The target is the HTH-type transcriptional regulator SarZ, from Flavobacteriales.

Here is the target sequence: MIAFSEHLCFKTYAVSRYITGLYKPYLDEISLTYPQYLVMLVLWENGEMNISKIGEYLHLDNGTLTPLLKRMEKNGLLSRNRSMDDERVVLINLTEDGKVLKEQTKHIPEAVQSCFPLNGEKKKELMNTLDEILLAQNQSEI

And here is the minibinder we start from: SIREEIRAVLEEAIRLLAEDNVALIKLLLSAAIEALGGDPEARRALERAQRIIDAYANTDMEETRRQLEELARQYQ

Predicted starting complex, target first:
């Protein structure tokens, strides 16, 4: 029997837990959780988006996104509104507070990069392998 | 013991819930079921935890946390 720590799914969990944990000291200073930060990154880059599109960017289903977005709206970071063109579509927009928060996050990518445990070559190899897995996922859905 | 392992997984899920990281909870529970699910008690507990998490969109975070904590207490 393979020990629990040797399972691929557990190693994936453990690595994800570790890497996302590198953000915590910086995100705590601005009262964001890591998943909230990811939503903000997508909205800062792309502007207004529907929920389904955010889910595609972040590989998150609606069951995960809906309560997350509701909490972010309650905190004043974004608004959720029905589309004027199609009432079935919910559009997500940053509030003014959400827009200006970006300036307080500019240091985070460099700070986390300096803590990352892999050198450039190993990091590149890891990214390539992860991209292959993610590409296979998308193709199997077709 | 298997009961101690079940409790450790559930307590980690509760910590991740406080961090808004439902996706990582789902990964954790899938990994634990793969590793421990040969034991019927572990499978029942971990699948119950999956159902609690899957209902998350229809319940508030505090209720979800309460349900996970109640489940974890069964494995003291």
């Amino acid at each position: 029997m393979i020990a629990f720590s040797e399972h691929l799914c557990f190693k994936t969990y453990a690595v994800s837990r570790y890497i996302t944990g590198l953000y915590k000291p910086y995100l705590d200073e601005i009262s964001l959780t890591y998943p909230q930060y990811l939503v903000m990154l997508v909205l800062w880059e792309n502007g207004e988006m529907n929920i389904s599109k955010i889910g595609e960017y972040l590989h998150l289903d609606n069951g995960t996104l809906t309560p997350l977005l509701k909490r972010m709206e309650k905190n004043g970071l974004l608004s959720r509104n029905r589309s004027m063109d199609d009432e079935r579509v919910v559009l997500i927009n940053l509030t003014e507070d959400g827009k200006v928060l970006k300036e307080q996050t500019k240091h985070i990518p460099e700070a986390v990069q300096s803590c990352f445990p892999l050198n450039g070559e190993k990091k590149k190899e890891l990214m390539n392998t992860l991209d292959e897995i993610l590409l296979a996922q998308n193709q199997s859905e077709i | 013991s298997i009961r101690e392992e079940i409790r450790a997984v559930l307590e980690e899920a509760i910590r991740l819930l406080a961090e808004d990281n439902v996706a990582l909870i789902k990964l954790l529970l899938s990994a634990a079921i793969e590793a421990l699910g040969g034991d019927p008690e572990a499978r029942r507990a971990l699948e119950r935890a999956q159902r609690i998490i899957d209902a998350y969109a229809n319940t508030d975070m505090e209720e979800t946390r309460r349900q996970l904590e109640e489940l974890a207490r069964q494995y003291q």

Every structure and every effect we discuss comes from computation, and none has been confirmed by experiment.

Our first reference is the starting design, and round one makes three substitutions in it: L16Q, L24W and A31D. Both leucines rest against the target's Y13 and R17, and the alanine against its C9 and F10. Once these are introduced, the binder is predicted to become weaker. No reliable bound structure emerges, so we cannot read new contacts, though a charge beside a phenylalanine is one plausible cost.

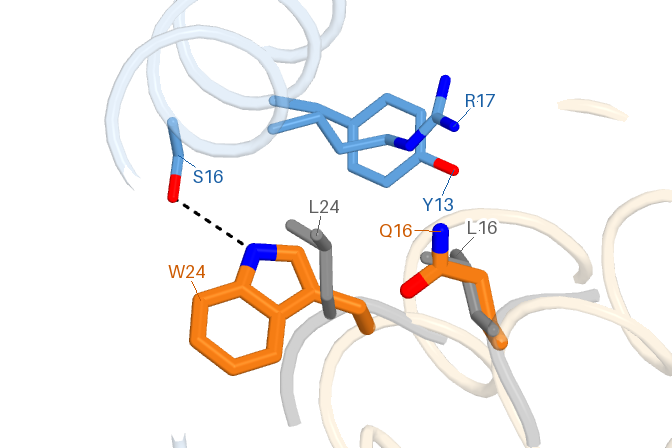
Binder L24W and L16Q by target Y13, S16 and R17, with old side chains gray, new ones orange and target residues blue. Only one of the repeated predictions is pictured each time, with dashes for its possible hydrogen bonds; the text follows the consensus of the predictions, so the two can differ.

Round two tries D20M, V22T and A31I. The binder's loop residue D20 hydrogen-bonds to target T33 and Q36, touches L68 and forms a salt bridge with R71. Binder V22 meets target T64, and A31 again meets C9 and F10. We flag a predicted loss of affinity. The docking is uncertain, but methionine cannot form that salt bridge, which may contribute.

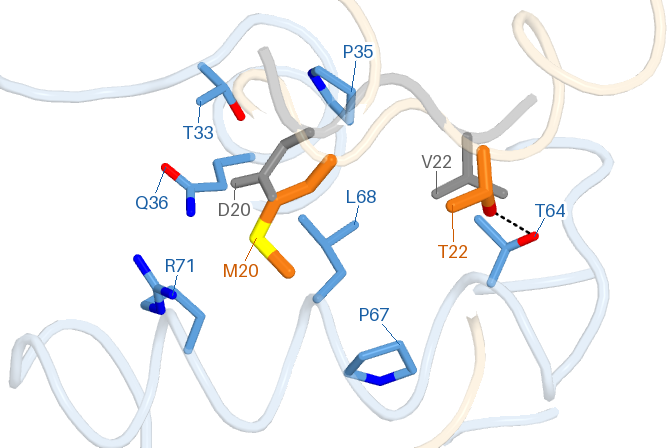
Binder D20M and V22T with target T33, P35, Q36, T64, P67, L68 and R71.

Round three pairs L24D with L28V, changing two leucines on the binder's second helix that share the target's Y13. The mutant is classed as affinity-reducing in the prediction. We get no trustworthy complex, although both replacements are shorter and presumably cover less of that ring.

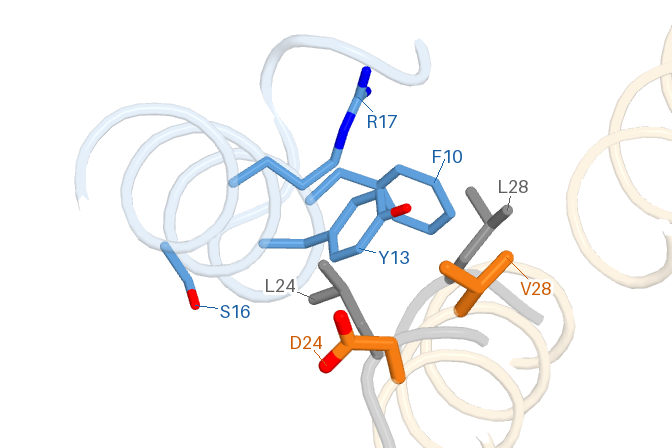
Binder L24D and L28V with target F10, Y13, S16 and R17.

Round four combines L24W, at the same contact with target Y13 and R17, with A35W, where alanine lies against target F4 and H7. For this variant, predicted binding deteriorates. Two tryptophans may be too bulky, but without a dependable structure that remains a guess.

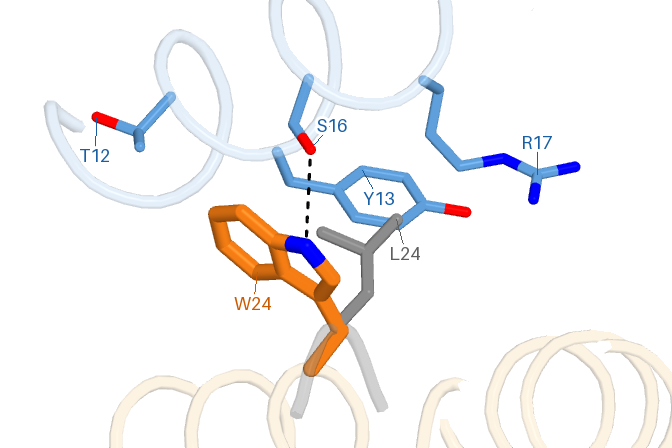
Binder L24W with target T12, Y13, S16 and R17.

Round five brings D20S and A57P. The aspartate links target T33, Q36 and R71, while the alanine, in the binder's third helix, faces target G63. With both in place, we expect a weaker binder. Its placement is unresolved. Serine gives up the charge and proline tends to disrupt helices, so either could be responsible.

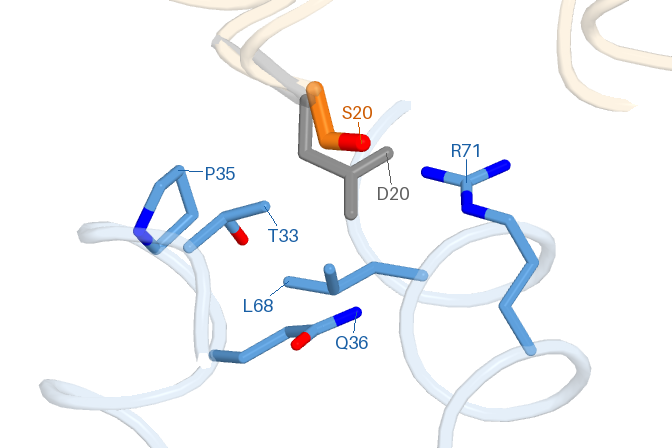
Binder D20S, overlaid on the earlier design's pose, with target T33, P35, Q36, L68 and R71.

Round six takes the two leucines on target Y13 and makes L24Q and L28F. The flag here is a computed drop in affinity. No convincing arrangement comes back, so we cannot separate the added polarity of one substitution from the added bulk of the other.

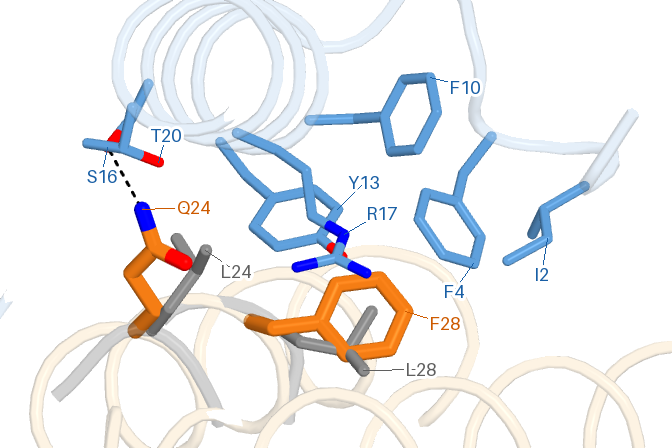
Binder L24Q and L28F with target I2, F4, F10, Y13, S16, R17 and T20.

Round seven is E19K with A23V. Binder E19 forms a salt bridge with target R17, and A23 only grazes target L60 and T64. The prediction classes this mutant as affinity-reducing. The binding mode is unclear, but a lysine facing an arginine would turn attraction into repulsion.

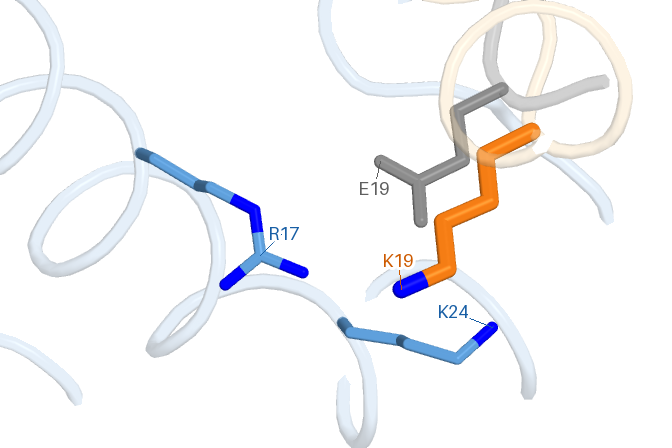
Binder E19K with target R17 and K24.

Round eight makes D20E and M61Q. We know the aspartate's partners, target T33, Q36, L68 and R71, and the methionine, on the binder's fourth helix, leans on that same arginine. For this variant, predicted binding improves. E20 keeps every contact the aspartate had, Q61 now hydrogen-bonds to R71, and binder E34 picks up target H7. The arginine probably benefits from a second polar partner, though we cannot divide the credit. Both substitutions carry forward into a new reference.

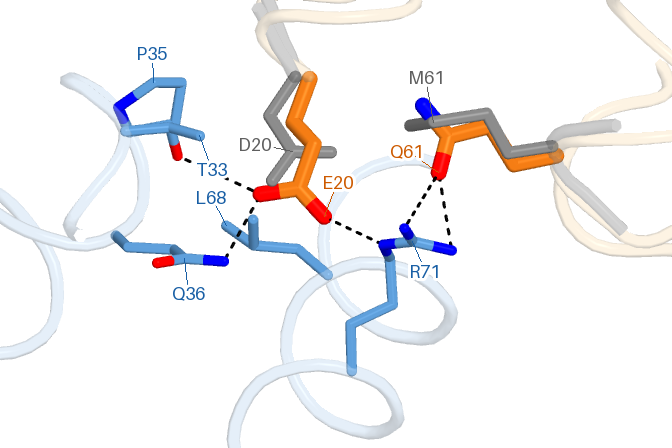
Binder D20E and M61Q with target T33, P35, Q36, L68 and R71.

Round nine tries E12M, L24M and L27E. Binder E12 hydrogen-bonds to target Y13 and pairs with R17, L24 lies against both, and L27 covers target T12 and Y13. Once these go in, the binder is predicted to become much weaker. There is no credible complex to inspect, but notice that we remove a salt bridge and put a charge into a packing position together.

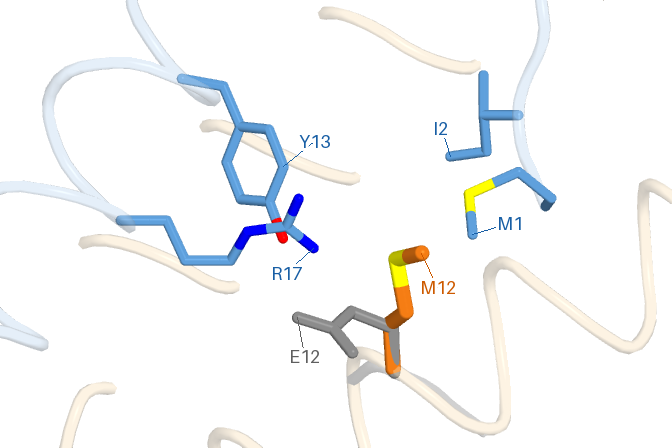
Binder E12M, overlaid on the earlier design's pose, with target M1, I2, Y13 and R17.

Round ten shortens three side chains with L24A, A32G and E34D. The leucine sits on target Y13 and R17, the alanine brushes F4, and the glutamate touches H7. We flag a large predicted loss of affinity. The geometry is uncertain, though lost packing and a helix loosened by glycine are both reasonable suspects.

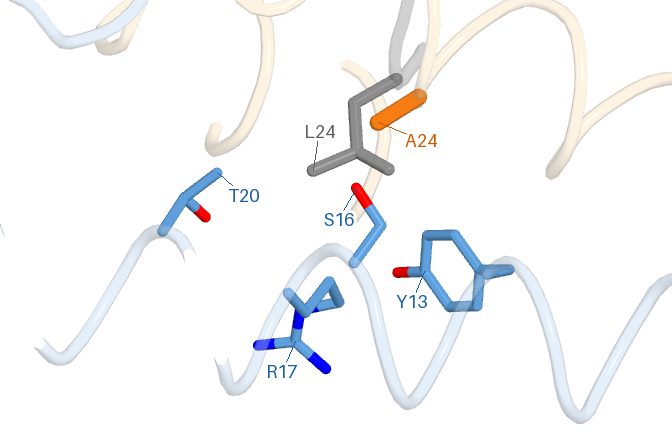
Binder L24A with target Y13, S16, R17 and T20.

Round eleven pairs L24I, again over target Y13 and R17, with Y56R, where the tyrosine rests on target P67. The computed classification is affinity-reducing, and no firm pose accompanies it. Isoleucine is as hydrophobic as leucine, so shape may matter here, but the new arginine could equally be the cause.

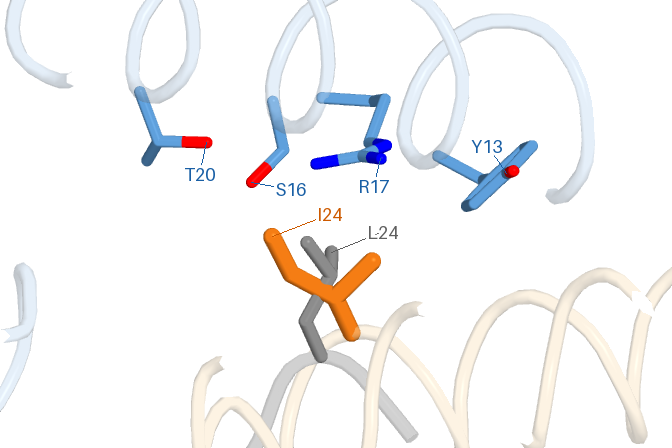
Binder L24I with target Y13, S16, R17 and T20.

Round twelve makes E20Y, A31E and E34K. Binder E20 holds target T33, Q36 and R71, A31 sits against C9 and F10, and E34 touches H7. For this variant, modelled binding deteriorates sharply, and we cannot place the binder with confidence. Every design that removes the acid at position 20 has fallen back, which suggests the charge matters, although each carries other substitutions.

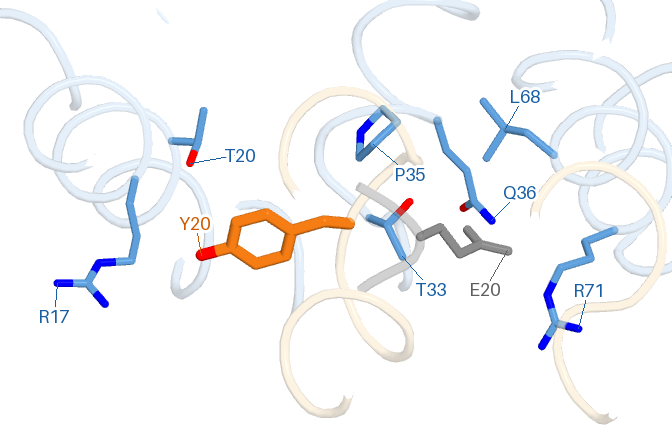
Binder E20Y, overlaid on the earlier design's pose, with target R17, T20, T33, P35, Q36, L68 and R71.

Round thirteen is E12Y with E19H. E12 engages target Y13 and R17, while in this reference E19 only skims target K24, T33 and P35. With these introduced, we expect a much weaker binder. The structure is too uncertain to read, but two negative charges have left a basic stretch of the target.

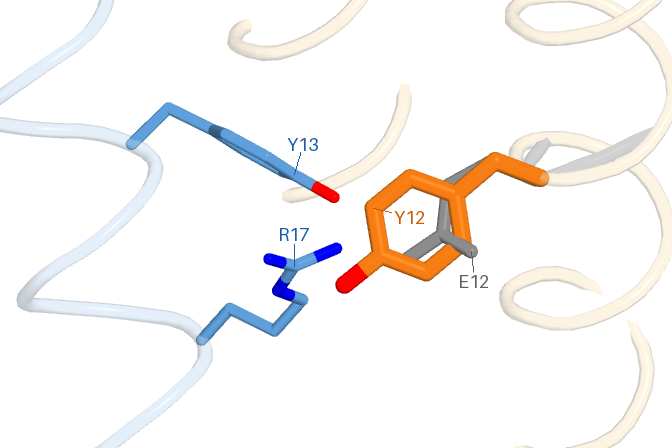
Binder E12Y, overlaid on the earlier design's pose, with target Y13 and R17.

Round fourteen brings A8E, L16N and L27M. Binder A8 has no consistent partner, L16 by now hardly reaches target Y13, and L27 lies on target T12 and Y13. The flag is a predicted gain in affinity. N16 hydrogen-bonds to both Y13 and R17, M27 keeps the leucine's partners, and E8 just reaches target M1. Binder E12 also settles against Y13, while E34 lets go of H7. The new hydrogen bonds are an attractive explanation, but nothing isolates them. All three substitutions join the reference.

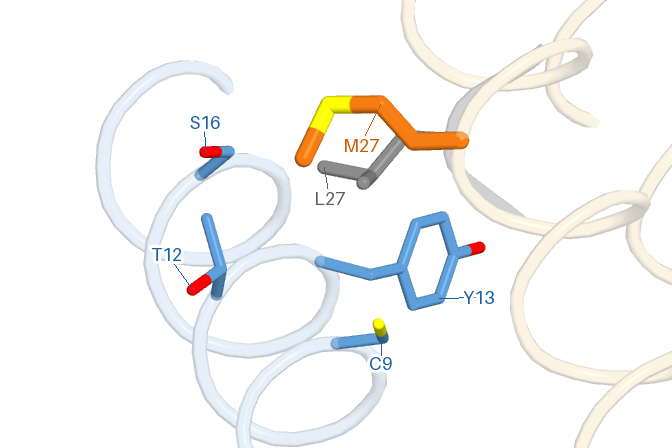
Binder L27M with target C9, T12, Y13 and S16.

Round fifteen tries N21Q and A35I. The asparagine, in the binder's loop, touches target P35, and the alanine currently meets target H7 and F10. The prediction classes this mutant as strongly affinity-enhancing. Q21 keeps P35, adds target Y34 and hydrogen-bonds to target T20, while I35 lies against F4 and H7. A longer amide plausibly reaches more partners, and isoleucine offers those rings more nonpolar surface. We carry both forward as the reference.

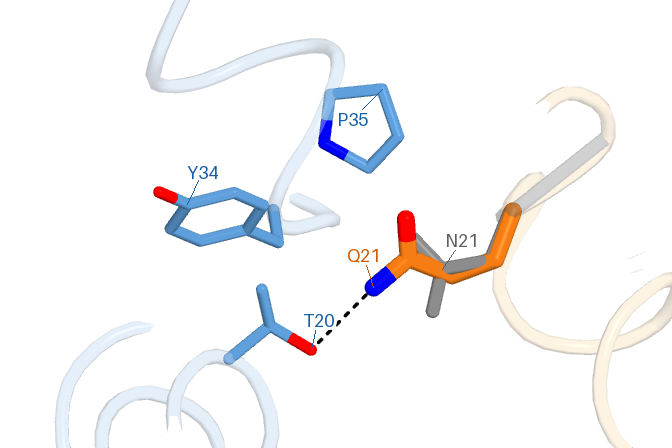
Binder N21Q with target T20, Y34 and P35.

Round sixteen makes E5D and A32E. Binder E5 has no regular contact with the target, and A32 sits against target F4. For this variant, predicted binding deteriorates greatly. D5 still has no steady partner, and E32 only brushes target F10. Binder I35 gains F10, but binder V9 and L36 both lose F4. The likely reading is that the glutamate disturbs the hydrophobic cluster around that phenylalanine.

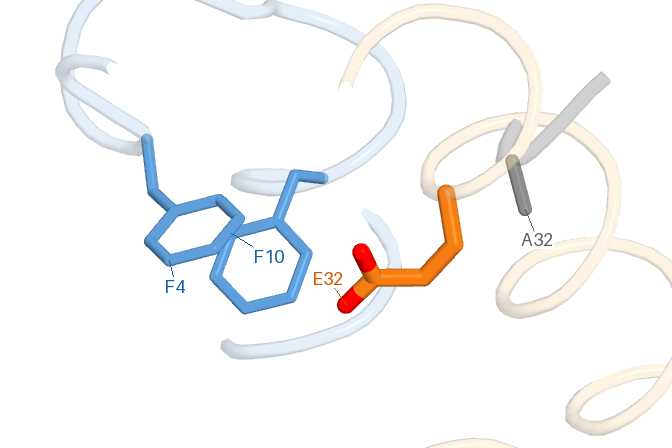
Binder A32E with target F4 and F10.

Round seventeen pairs E19D with Q74E. Binder E19 now forms salt bridges with target R17 and K24, while Q74 makes no lasting contact. Once these are introduced, the binder is predicted to be neither tighter nor weaker. D19 keeps only the bridge to K24, and E74 stays off the interface. One bridge may be enough here, and we keep the existing reference.

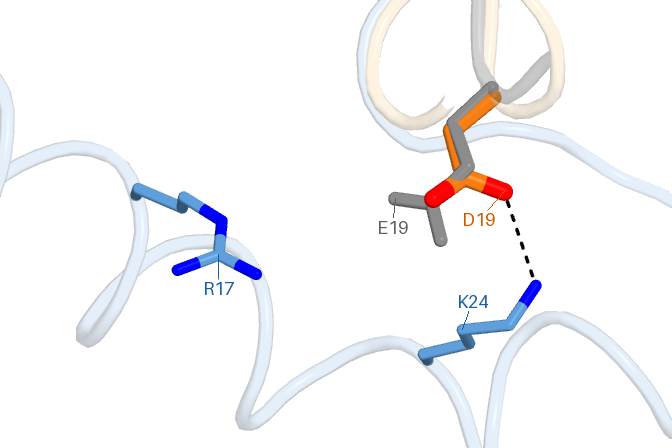
Binder E19D with target R17 and K24.

Round eighteen is L24E with A32I. The leucine lies on target Y13 and R17, and the alanine on target F4. We flag a large computed loss of affinity. E24 still touches R17 but leaves Y13, and it forms no salt bridge. I32 keeps F4 and adds F10. Uncovering the tyrosine seems the likelier cost, although crowding by isoleucine remains possible.

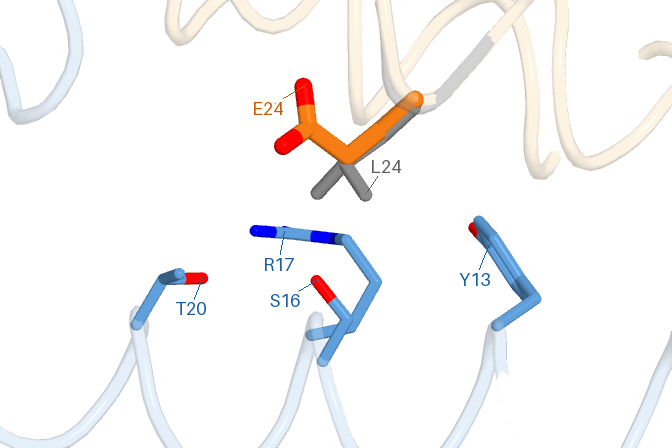
Binder L24E with target Y13, S16, R17 and T20.

So the best design is the one from round fifteen, carrying A8E, L16N, D20E, N21Q, L27M, A35I and M61Q. It is predicted to bind far better than the start, with a confidently modelled interface.

Here is its sequence: SIREEIREVLEEAIRNLAEEQVALIKMLLSAAIEILGGDPEARRALERAQRIIDAYANTDQEETRRQLEELARQYQ

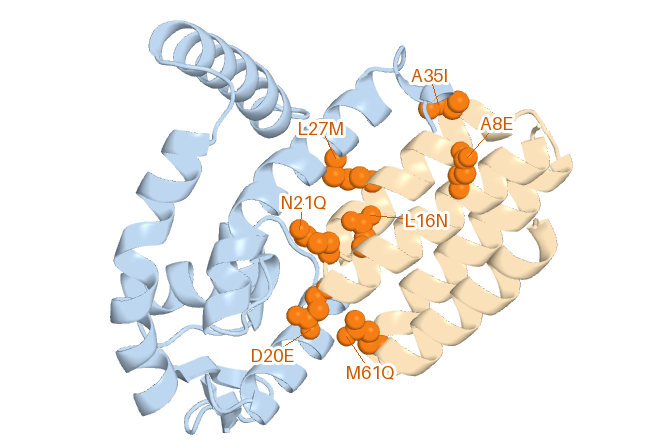
The final complex, with the target pale blue, the binder pale orange and side chains that differ from the start as orange spheres.

What does this target want? Since substitutions always come in groups, we are reading patterns. Around the target's Y13 and R17, the predictions favor nonpolar cover from binder L24, M27 and L28, edged by polar partners at E12 and N16. An acid of either length suits binder position 19, near target K24.

In the binder's loop, they favor an acid at position 20, serving target T33, Q36 and R71, and a glutamine at 21, reaching target T20, Y34 and P35. Binder Q61 gives R71 a further hydrogen bond. Against target F4, H7, C9 and F10, they favor a hydrophobic surface, with alanines at binder positions 31 and 32 and isoleucine at 35, supported by V9 and L36.

The predictions argue against replacing binder L24, since every design that does so falls back, even with similar side chains. They also discourage removing the acids at binder positions 12, 19 and 20, and placing charges at 27, 31 or 32, where the target offers mainly nonpolar surface.